# Reading a Nanobody Interface with a TTHB210-like Protein

Our target is a TTHB210-like domain-containing protein from Hyphomicrobiales, and the sequence here may be just one domain of it.

Target sequence: MNRQLAAASLLVILTASVVEAQTSPAPSGPPPRGFKRVSDLVKIPRFLPGLGALYVRPETLPVGPFLAYDRRGRRVSTIYMIPVEDIGNRKKFDLAGFAGRNDHVSIYFNEGHPGVEMPHYHVVIWHVNKAGEARVAK

Starting nanobody: QWQLVESGGGLVQAGGSLRLSCTASGFTVSDYAMGWYRQTAGNEREWVAMIFTDGETEYADSVKGRFTISRDNAKNTVYLQMNSLKPEDTAVYYCAAWDFSRGWRWHWGQGTPVTVSS

Here is the predicted structure of the unmutated complex.
Amino acid sequence: MNRQLAAASLLVILTASVVEAQTSPAPSGPPPRGFKRVSDLVKIPRFLPGLGALYVRPETLPVGPFLAYDRRGRRVSTIYMIPVEDIGNRKKFDLAGFAGRNDHVSIYFNEGHPGVEMPHYHVVIWHVNKAGEARVAK
Amino acid sequence: QWQLVESGGGLVQAGGSLRLSCTASGFTVSDYAMGWYRQTAGNEREWVAMIFTDGETEYADSVKGRFTISRDNAKNTVYLQMNSLKPEDTAVYYCAAWDFSRGWRWHWGQGTPVTVSS
């Protein structure tokens, strides 16, 4: 009789971990809790042509994910900033995928900029098609 | 090769005005977002103002209403008109070009020093 009560306790633990696995950012609407506007953390313009308005959880810097929004508050991409030094050191990255639309990926080099000053790659997961990149181009 | 050359810095009394110029070569200023940053010793560069390709402008809260960014396409030049200057505006001012076509890259000038005396 007492051994069946121990099994019930293990089932309670398993249900708690399922709730965390299903959290993903909405494709539109305000950024999720814990995301801060990057322009509030670093003295840069509030909108960055080619990227948009960026939000990040500060504890994930420099890598991100960075959530990118157009001028109308619609999410267009998710960006990771991968330091070249980490690639040279053969670091493995397990980057989160996102539920919903993931149309294409752009990867390009950056020598460094305010907020991420070491050489790195932008890995841009677009949630819009190629034409939709224009929503943040200017 | 892209070059940005700032001029017009100097010493000015608080409450005064100064106009900075940034002349570009190697590219057309109207094709890129252009901006001004400033830096004091021991601190990161701080964004001040930006003019976008469509002519829209954006300012840091600390300078809004006092500073005006503008562009003269015929001279390939960007300006920063600084009015009602305060001692805390003392810094080296850098012109910058935003080149997304090369992966989110700032192109910097050499800087022009501005000192605002109290």
């Amino acid at each position: 009789m007492n051994r069946q009560l121990a099994a019930a306790s293990l089932l309670v633990i398993l249900t708690a971990s399922v709730v965390e696995a299903q959290t993903s950012p909405a494709p539109s609407g305000p950024p999720p809790r814990g995301f801060k506007r990057v322009s509030d953390l670093v003295k840069i313009p509030r909108f960055l042509p080619g990227l948009g308005a960026l939000y990040v959880r500060p504890e994930t810097l420099p890598v991100g994910p960075f959530l990118a929004y157009d001028r109308r508050g619609r999410r267009v991409s998710t960006i990771y900033m991968i330091p070249v030094e980490d690639i040279g050191n053969r670091k493995k990255f397990d980057l989160a995928g996102f539920a919903g639309r993931n149309d294409h990926v752009s990867i390009y080099f950056n020598e460094g900029h305010p907020g991420v000053e070491m050489p790195h790659y932008h890995v841009v997961i677009w949630h819009v098609n190629k034409a939709g990149e224009a929503r943040v181009a200017k | 090769q892209w070059q940005l050359v700032e001029s017009g810095g100097g010493l000015v009394q608080a409450g005064g005005s100064l106009r900075l110029s940034c002349t570009a070569s190697g590219f057309t200023v109207s094709d890129y977002a252009m901006g001004w940053y400033r830096q004091t010793a021991g601190n990161e560069r701080e964004w001040v103002a930006m003019i976008f390709t469509d002519g829209e402008t954006e300012y840091a809260d600390s300078v809004k209403g006092r500073f005006t960014i503008s562009r003269d396409n015929a001279k390939n030049t960007v300006y920063l008109q600084m009015n009602s200057l305060k001692p805390e505006d003392t810094a080296v001012y850098y012109c910058a070009a935003w080149d997304f076509s090369r992966g989110w890259r700032w192109h910097w000038g050499q800087g022009t020093p501005v000192t605002v005396s109290s």

The site is mostly loops. One runs from target Val42 to Leu51, mixing basic residues with prolines and other nonpolar side chains. Another carries Glu111, His113 and Pro114. Strand residues Tyr108, Asn110 and His122 also contribute, as do Ala137 and Lys138.

All the structures and binding effects we discuss are computed predictions rather than measurements. Each step edits the best design so far, the incumbent, and is compared with it. Numbering is sequential along each chain and follows no antibody scheme.

## 1. Trp106Leu

We begin in CDR3 with Trp106Leu, which ranks far better and becomes the incumbent. The tryptophan rests against target Pro114, whereas leucine only grazes His113 and Pro114. The new contacts are in the binder's framework: Tyr37 and Glu44 now meet target Pro114, and Glu44 hydrogen-bonds to the backbone of target Gly115. Removing the bulky ring plausibly lets this loop settle closer.

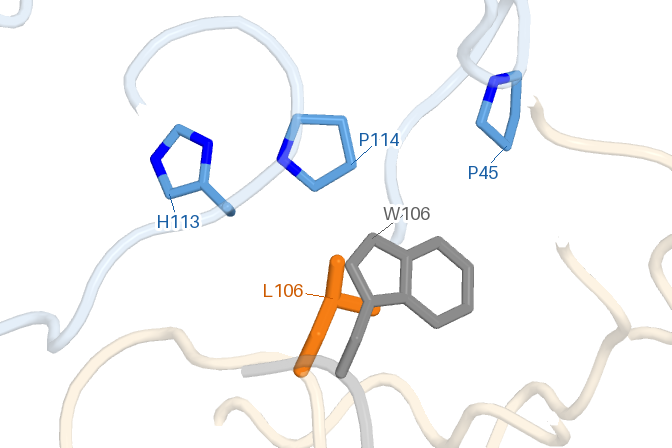
Trp106Leu, with the old side chain in gray, the new one in orange, and target Pro45, His113 and Pro114 in blue. Dashes in these pictures mark polar contacts in a single prediction; the text goes by what most predictions agree on, which may be fewer bonds.

## 2. Ser30Arg and Phe52Glu

Pairing Ser30Arg in CDR1 with Phe52Glu in CDR2 ranks far worse. Neither residue at position 30 keeps a steady target contact. Phe52 lies against target Pro49, while the glutamate meets Pro45, forms a salt bridge with Arg46 and hydrogen-bonds to the Arg46 and Phe47 backbone. The binder's pose also changes.

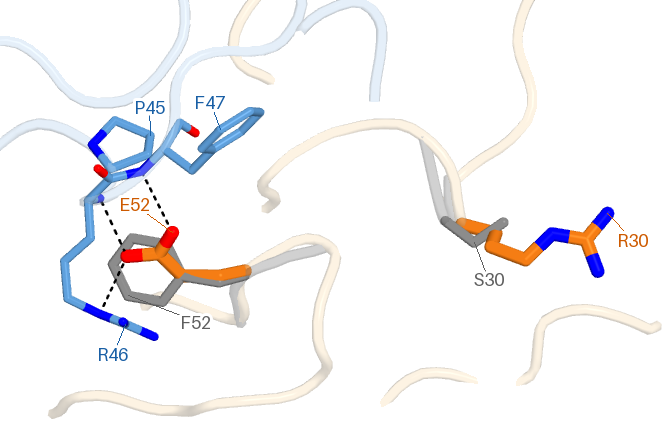
Phe52Glu and Ser30Arg with target Pro45, Arg46 and Phe47, the old binder overlaid on the new pose.

## 3. Phe52Glu

On its own, Phe52Glu also ranks far worse. We see the same exchange of contacts and again a different pose, so this edit is enough to explain the previous result. Apparently the new polar bonds cannot make up for losing a nonpolar partner for target Pro49.

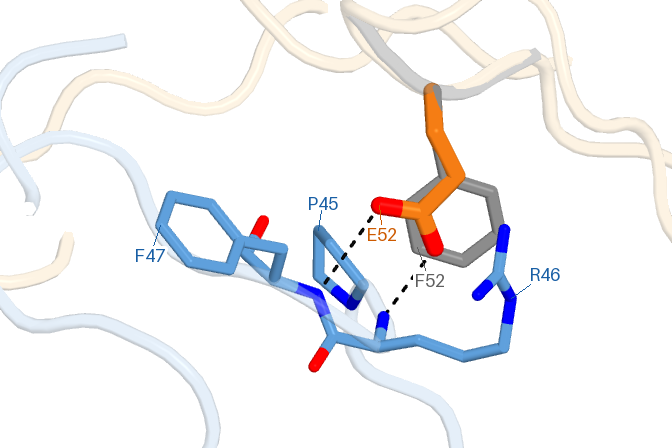
Phe52Glu with target Pro45, Arg46 and Phe47, the old binder overlaid on the new pose.

## 4. Ala33Lys and Leu106Glu

With Ala33Lys in CDR1 and Leu106Glu in CDR3, the design ranks far worse. In the incumbent, Ala33 touches target Pro49 and Leu106 skims His113 and Pro114. The variant cannot be placed reliably, so we have no new contacts to read. Both edits bring charge toward proline rings, and either could be responsible.

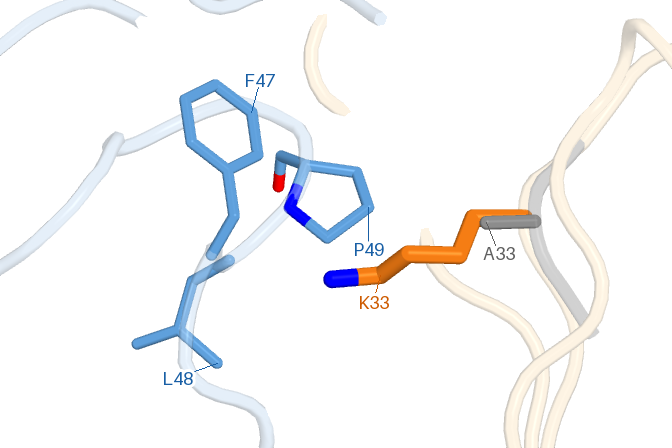
Ala33Lys with target Phe47, Leu48 and Pro49, the variant overlaid on the earlier pose.

## 5. Phe100Gln and Leu106Asn

The CDR3 pair Phe100Gln and Leu106Asn ranks worse. Phe100 covers target Pro49, Gly50 and Ala137, but glutamine only brushes Ala137, and Asn106 just reaches target Glu111. Binder Glu44 and Trp104 lose target Pro114 and Leu48, respectively. A salt bridge gained between binder Glu58 and target Arg46 seems too little compensation.

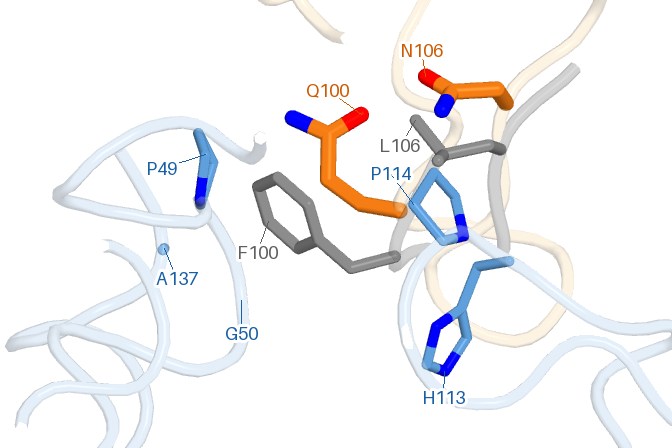
Phe100Gln and Leu106Asn with target Pro49, Gly50, His113, Pro114 and Ala137.

## 6. Thr53Glu and Phe100Met

Next come Thr53Glu in CDR2 and Phe100Met in CDR3, which together rank far worse. Thr53 lightly touches target Lys138, so a glutamate might look attractive, while methionine replaces the rigid ring at target Pro49 and Gly50 with a flexible chain. No dependable pose emerges, however, and the cause stays unresolved.

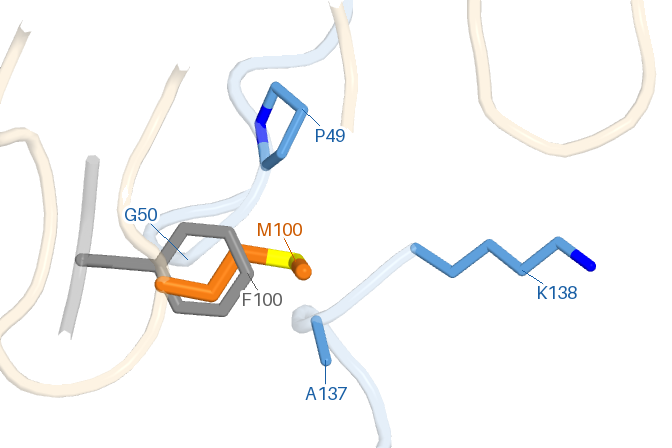
Phe100Met with target Pro49, Gly50, Ala137 and Lys138.

## 7. Thr53Trp and Trp104Leu

Combining Thr53Trp in CDR2 with Trp104Leu in CDR3 ranks far worse. Trp104 nestles among target Leu48, Gly50, Leu51, Tyr108, His113 and His122, and hydrogen-bonds to the Pro49 backbone. Leucine's side chain cannot make that bond, and Trp53 adds bulk near target Lys138. With the variant's placement uncertain, we cannot separate these effects.

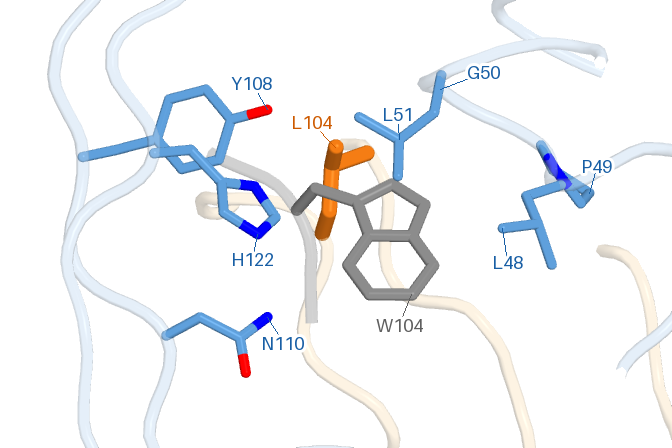
Trp104Leu with target Leu48 through Leu51, Tyr108, Asn110 and His122.

## 8. Trp98Tyr and Phe100Tyr

Trp98Tyr and Phe100Tyr, both in CDR3, rank better, and we carry both forward. Position 98 keeps target Pro49 but lets go of Pro45. Position 100 keeps target Gly50 and Ala137 but releases Pro49. Tyrosine preserves an aromatic face, which suits proline, though the reduced contacts do not explain the gain.

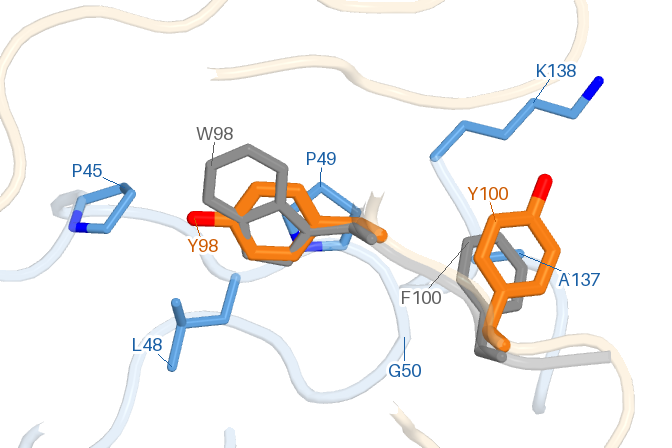
Trp98Tyr and Phe100Tyr with target Pro45, Pro49, Gly50 and Ala137.

## 9. Tyr98Asp

Staying in CDR3, Tyr98Asp ranks far worse. The tyrosine leans on target Pro49, and with aspartate there is no trustworthy pose. Because this edit stands alone, we can reasonably infer that a short, charged side chain is a poor substitute for a ring against this proline.

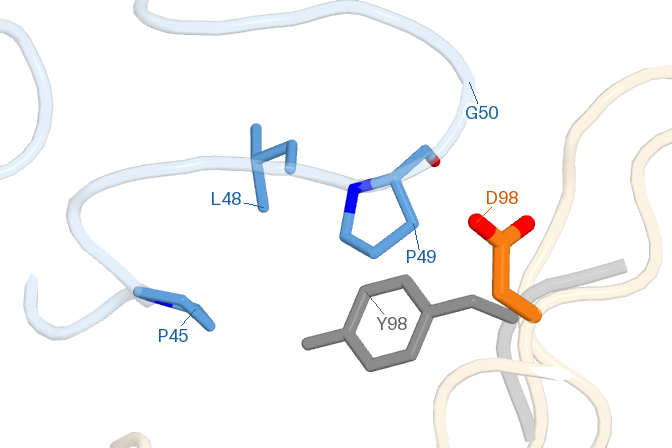
Tyr98Asp with target Pro45, Leu48, Pro49 and Gly50, the variant overlaid on the earlier pose.

## 10. Ala33Asp and Trp104Lys

When Ala33Asp in CDR1 joins Trp104Lys in CDR3, the result ranks far worse. Charges replace both the methyl group at target Pro49 and the broad ring beside Leu51, Tyr108 and His122. Burying either charge could be costly, but the modelled complex is too uncertain to show what happens.

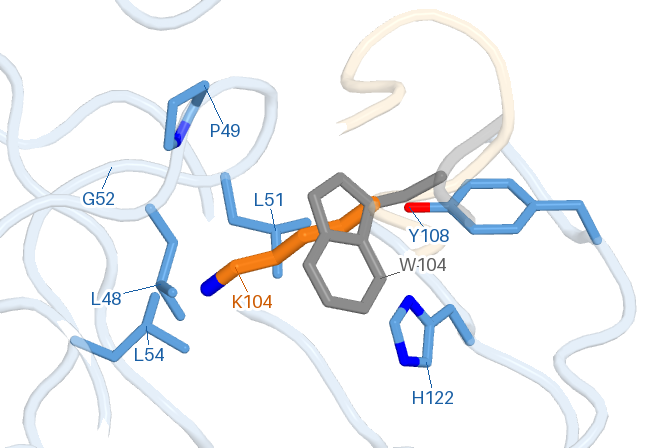
Trp104Lys with target Leu48, Pro49, Leu51, Tyr108 and His122, the variant overlaid on the earlier pose.

## 11. Asp99Glu and Tyr100Thr

The neighbouring CDR3 edits Asp99Glu and Tyr100Thr rank better, giving us a new incumbent. Position 99 has no lasting target contact before or after. Threonine retains target Gly50 and gives up Ala137. So position 100 need not be aromatic, although the contacts reveal neither why the pair helps nor which edit matters.

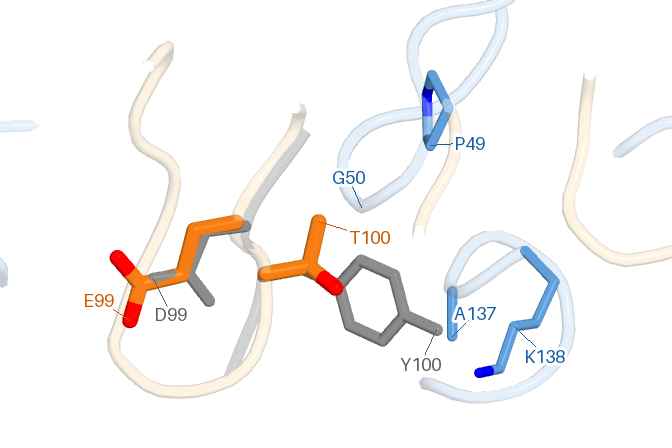
Asp99Glu and Tyr100Thr with target Pro49, Gly50, Ala137 and Lys138.

## 12. Phe52Ile

Back in CDR2, Phe52Ile ranks about the same, so Phe52 stays. The ring's contact with target Pro49 gives way to glancing contacts with Pro49 and Arg71. Set beside the glutamate result, this suggests that nonpolar character matters more here than the ring itself.

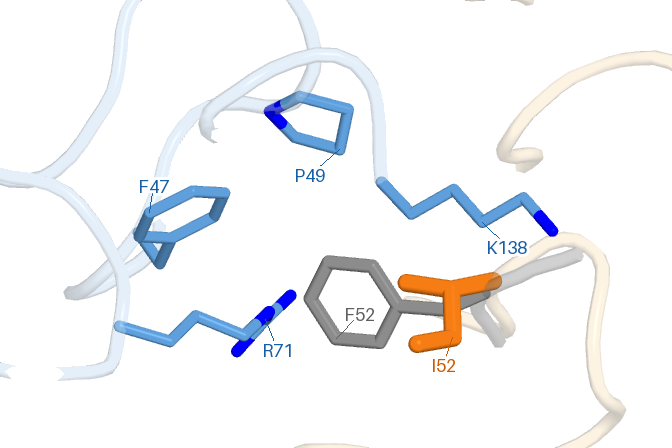
Phe52Ile with target Phe47, Pro49, Arg71 and Lys138.

## 13. Ala33Leu and Arg105Gln

The variant with Ala33Leu in CDR1 and Arg105Gln in CDR3 ranks far worse. Glutamine touches target Asn110 and Glu111, but trades arginine's salt bridge with Glu111 for a hydrogen bond to its backbone. Leu33 still meets target Pro49, while binder Tyr98 loses that proline and binder Glu46 loses its salt bridge to target Lys43. Crowding, lost charge pairing or both could be at work.

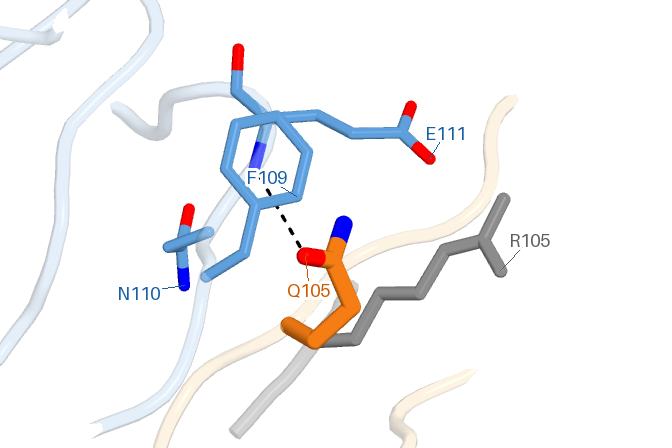
Arg105Gln with target Phe109, Asn110 and Glu111.

## 14. Glu58Asp and Trp104Thr

Glu58Asp in CDR2 with Trp104Thr in CDR3 ranks about level with the incumbent, which we keep. Threonine gives up much of tryptophan's packing, yet retains target Leu51 and the hydrogen bonds to Pro49 and Asn110. Where binder Glu58 only brushes target Arg46, Asp58 forms a salt bridge with it, as does binder Asp61. These gains may offset the lost packing.

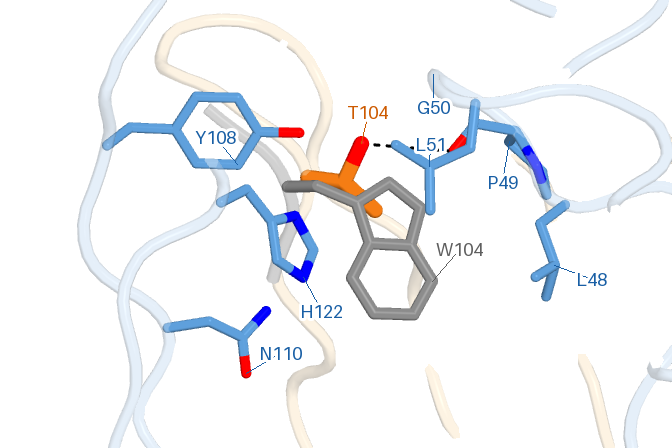
Trp104Thr with target Leu48 through Leu51, Tyr108, Asn110 and His122.

## 15. Asp31Glu and Tyr59Trp

Making Asp31Glu in CDR1 and Tyr59Trp in CDR2 leaves the ranking essentially unchanged, and neither is kept. Either acid at position 31 just reaches target Lys138. Position 59 holds target Arg46 through a backbone hydrogen bond, which probably explains its tolerance of another ring.

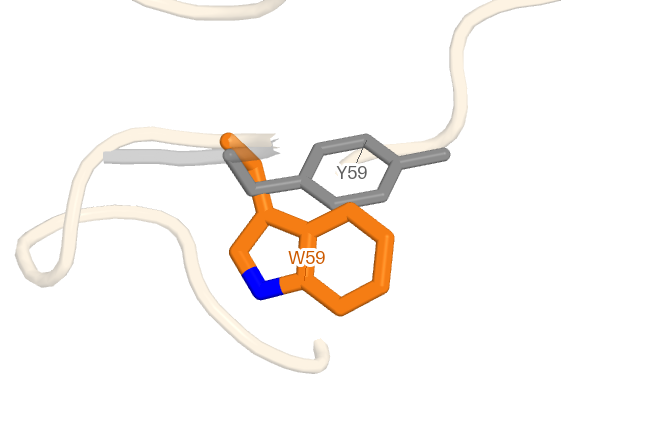
Tyr59Trp, with no target residue near enough to draw.

## 16. Trp104Leu and Leu106Lys

In CDR3, Trp104Leu plus Leu106Lys ranks worse. Leu104 keeps only target Leu51, losing the hydrogen bonds to Pro49 and Asn110. Lys106 merely skims target His113, and binder Trp108 loses target Pro114. The contrast with threonine suggests that those hydrogen bonds matter, although the accompanying edits differ.

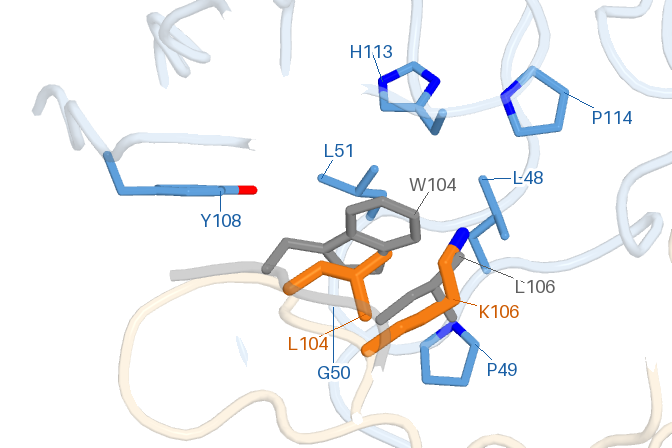
Trp104Leu and Leu106Lys with target Leu48 through Leu51, Tyr108, His113 and Pro114.

## What this target wants

The best design overall comes from step 11 and ranks far better than the start. It carries Trp98Tyr, Asp99Glu, Phe100Thr and Trp106Leu, and its interface is predicted with confidence.

Final sequence: QWQLVESGGGLVQAGGSLRLSCTASGFTVSDYAMGWYRQTAGNEREWVAMIFTDGETEYADSVKGRFTISRDNAKNTVYLQMNSLKPEDTAVYYCAAYETSRGWRLHWGQGTPVTVSS

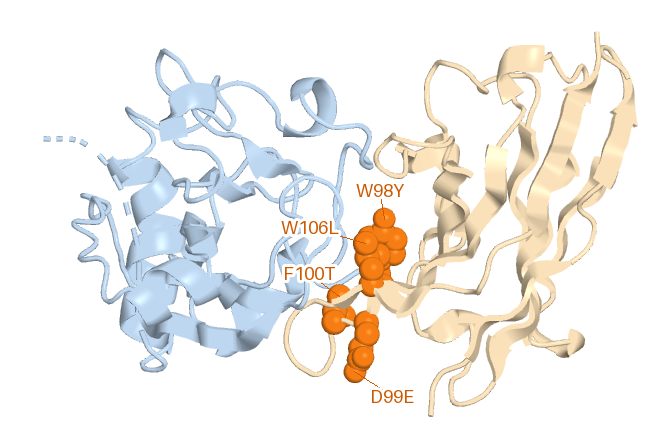
The whole final complex, with the target pale blue, the binder pale orange and side chains that differ from the start as orange spheres.

The predictions favor a largely nonpolar cradle for target Pro49, built from binder Ala33, Met50, Phe52 or Ile52, and an aromatic residue at 98. They favor a hydrogen-bond donor at 104, either tryptophan or, alongside Asp58, threonine. At 106 they prefer leucine to tryptophan, apparently leaving room for the framework to reach target Pro114, while threonine suffices at 100. Around this core, binder Trp47 and Tyr59 supply backbone hydrogen bonds, and binder Glu46 and Arg105 pair with target Lys43 and Glu111, respectively.

The clearest thing to avoid is an acidic side chain at binder position 52 or 98. With less certainty, because these edits come in pairs, the predictions also disfavor larger or charged residues at 33 and 53, polar or charged ones at 106, leucine or lysine at 104, and giving up the positive charge at 105.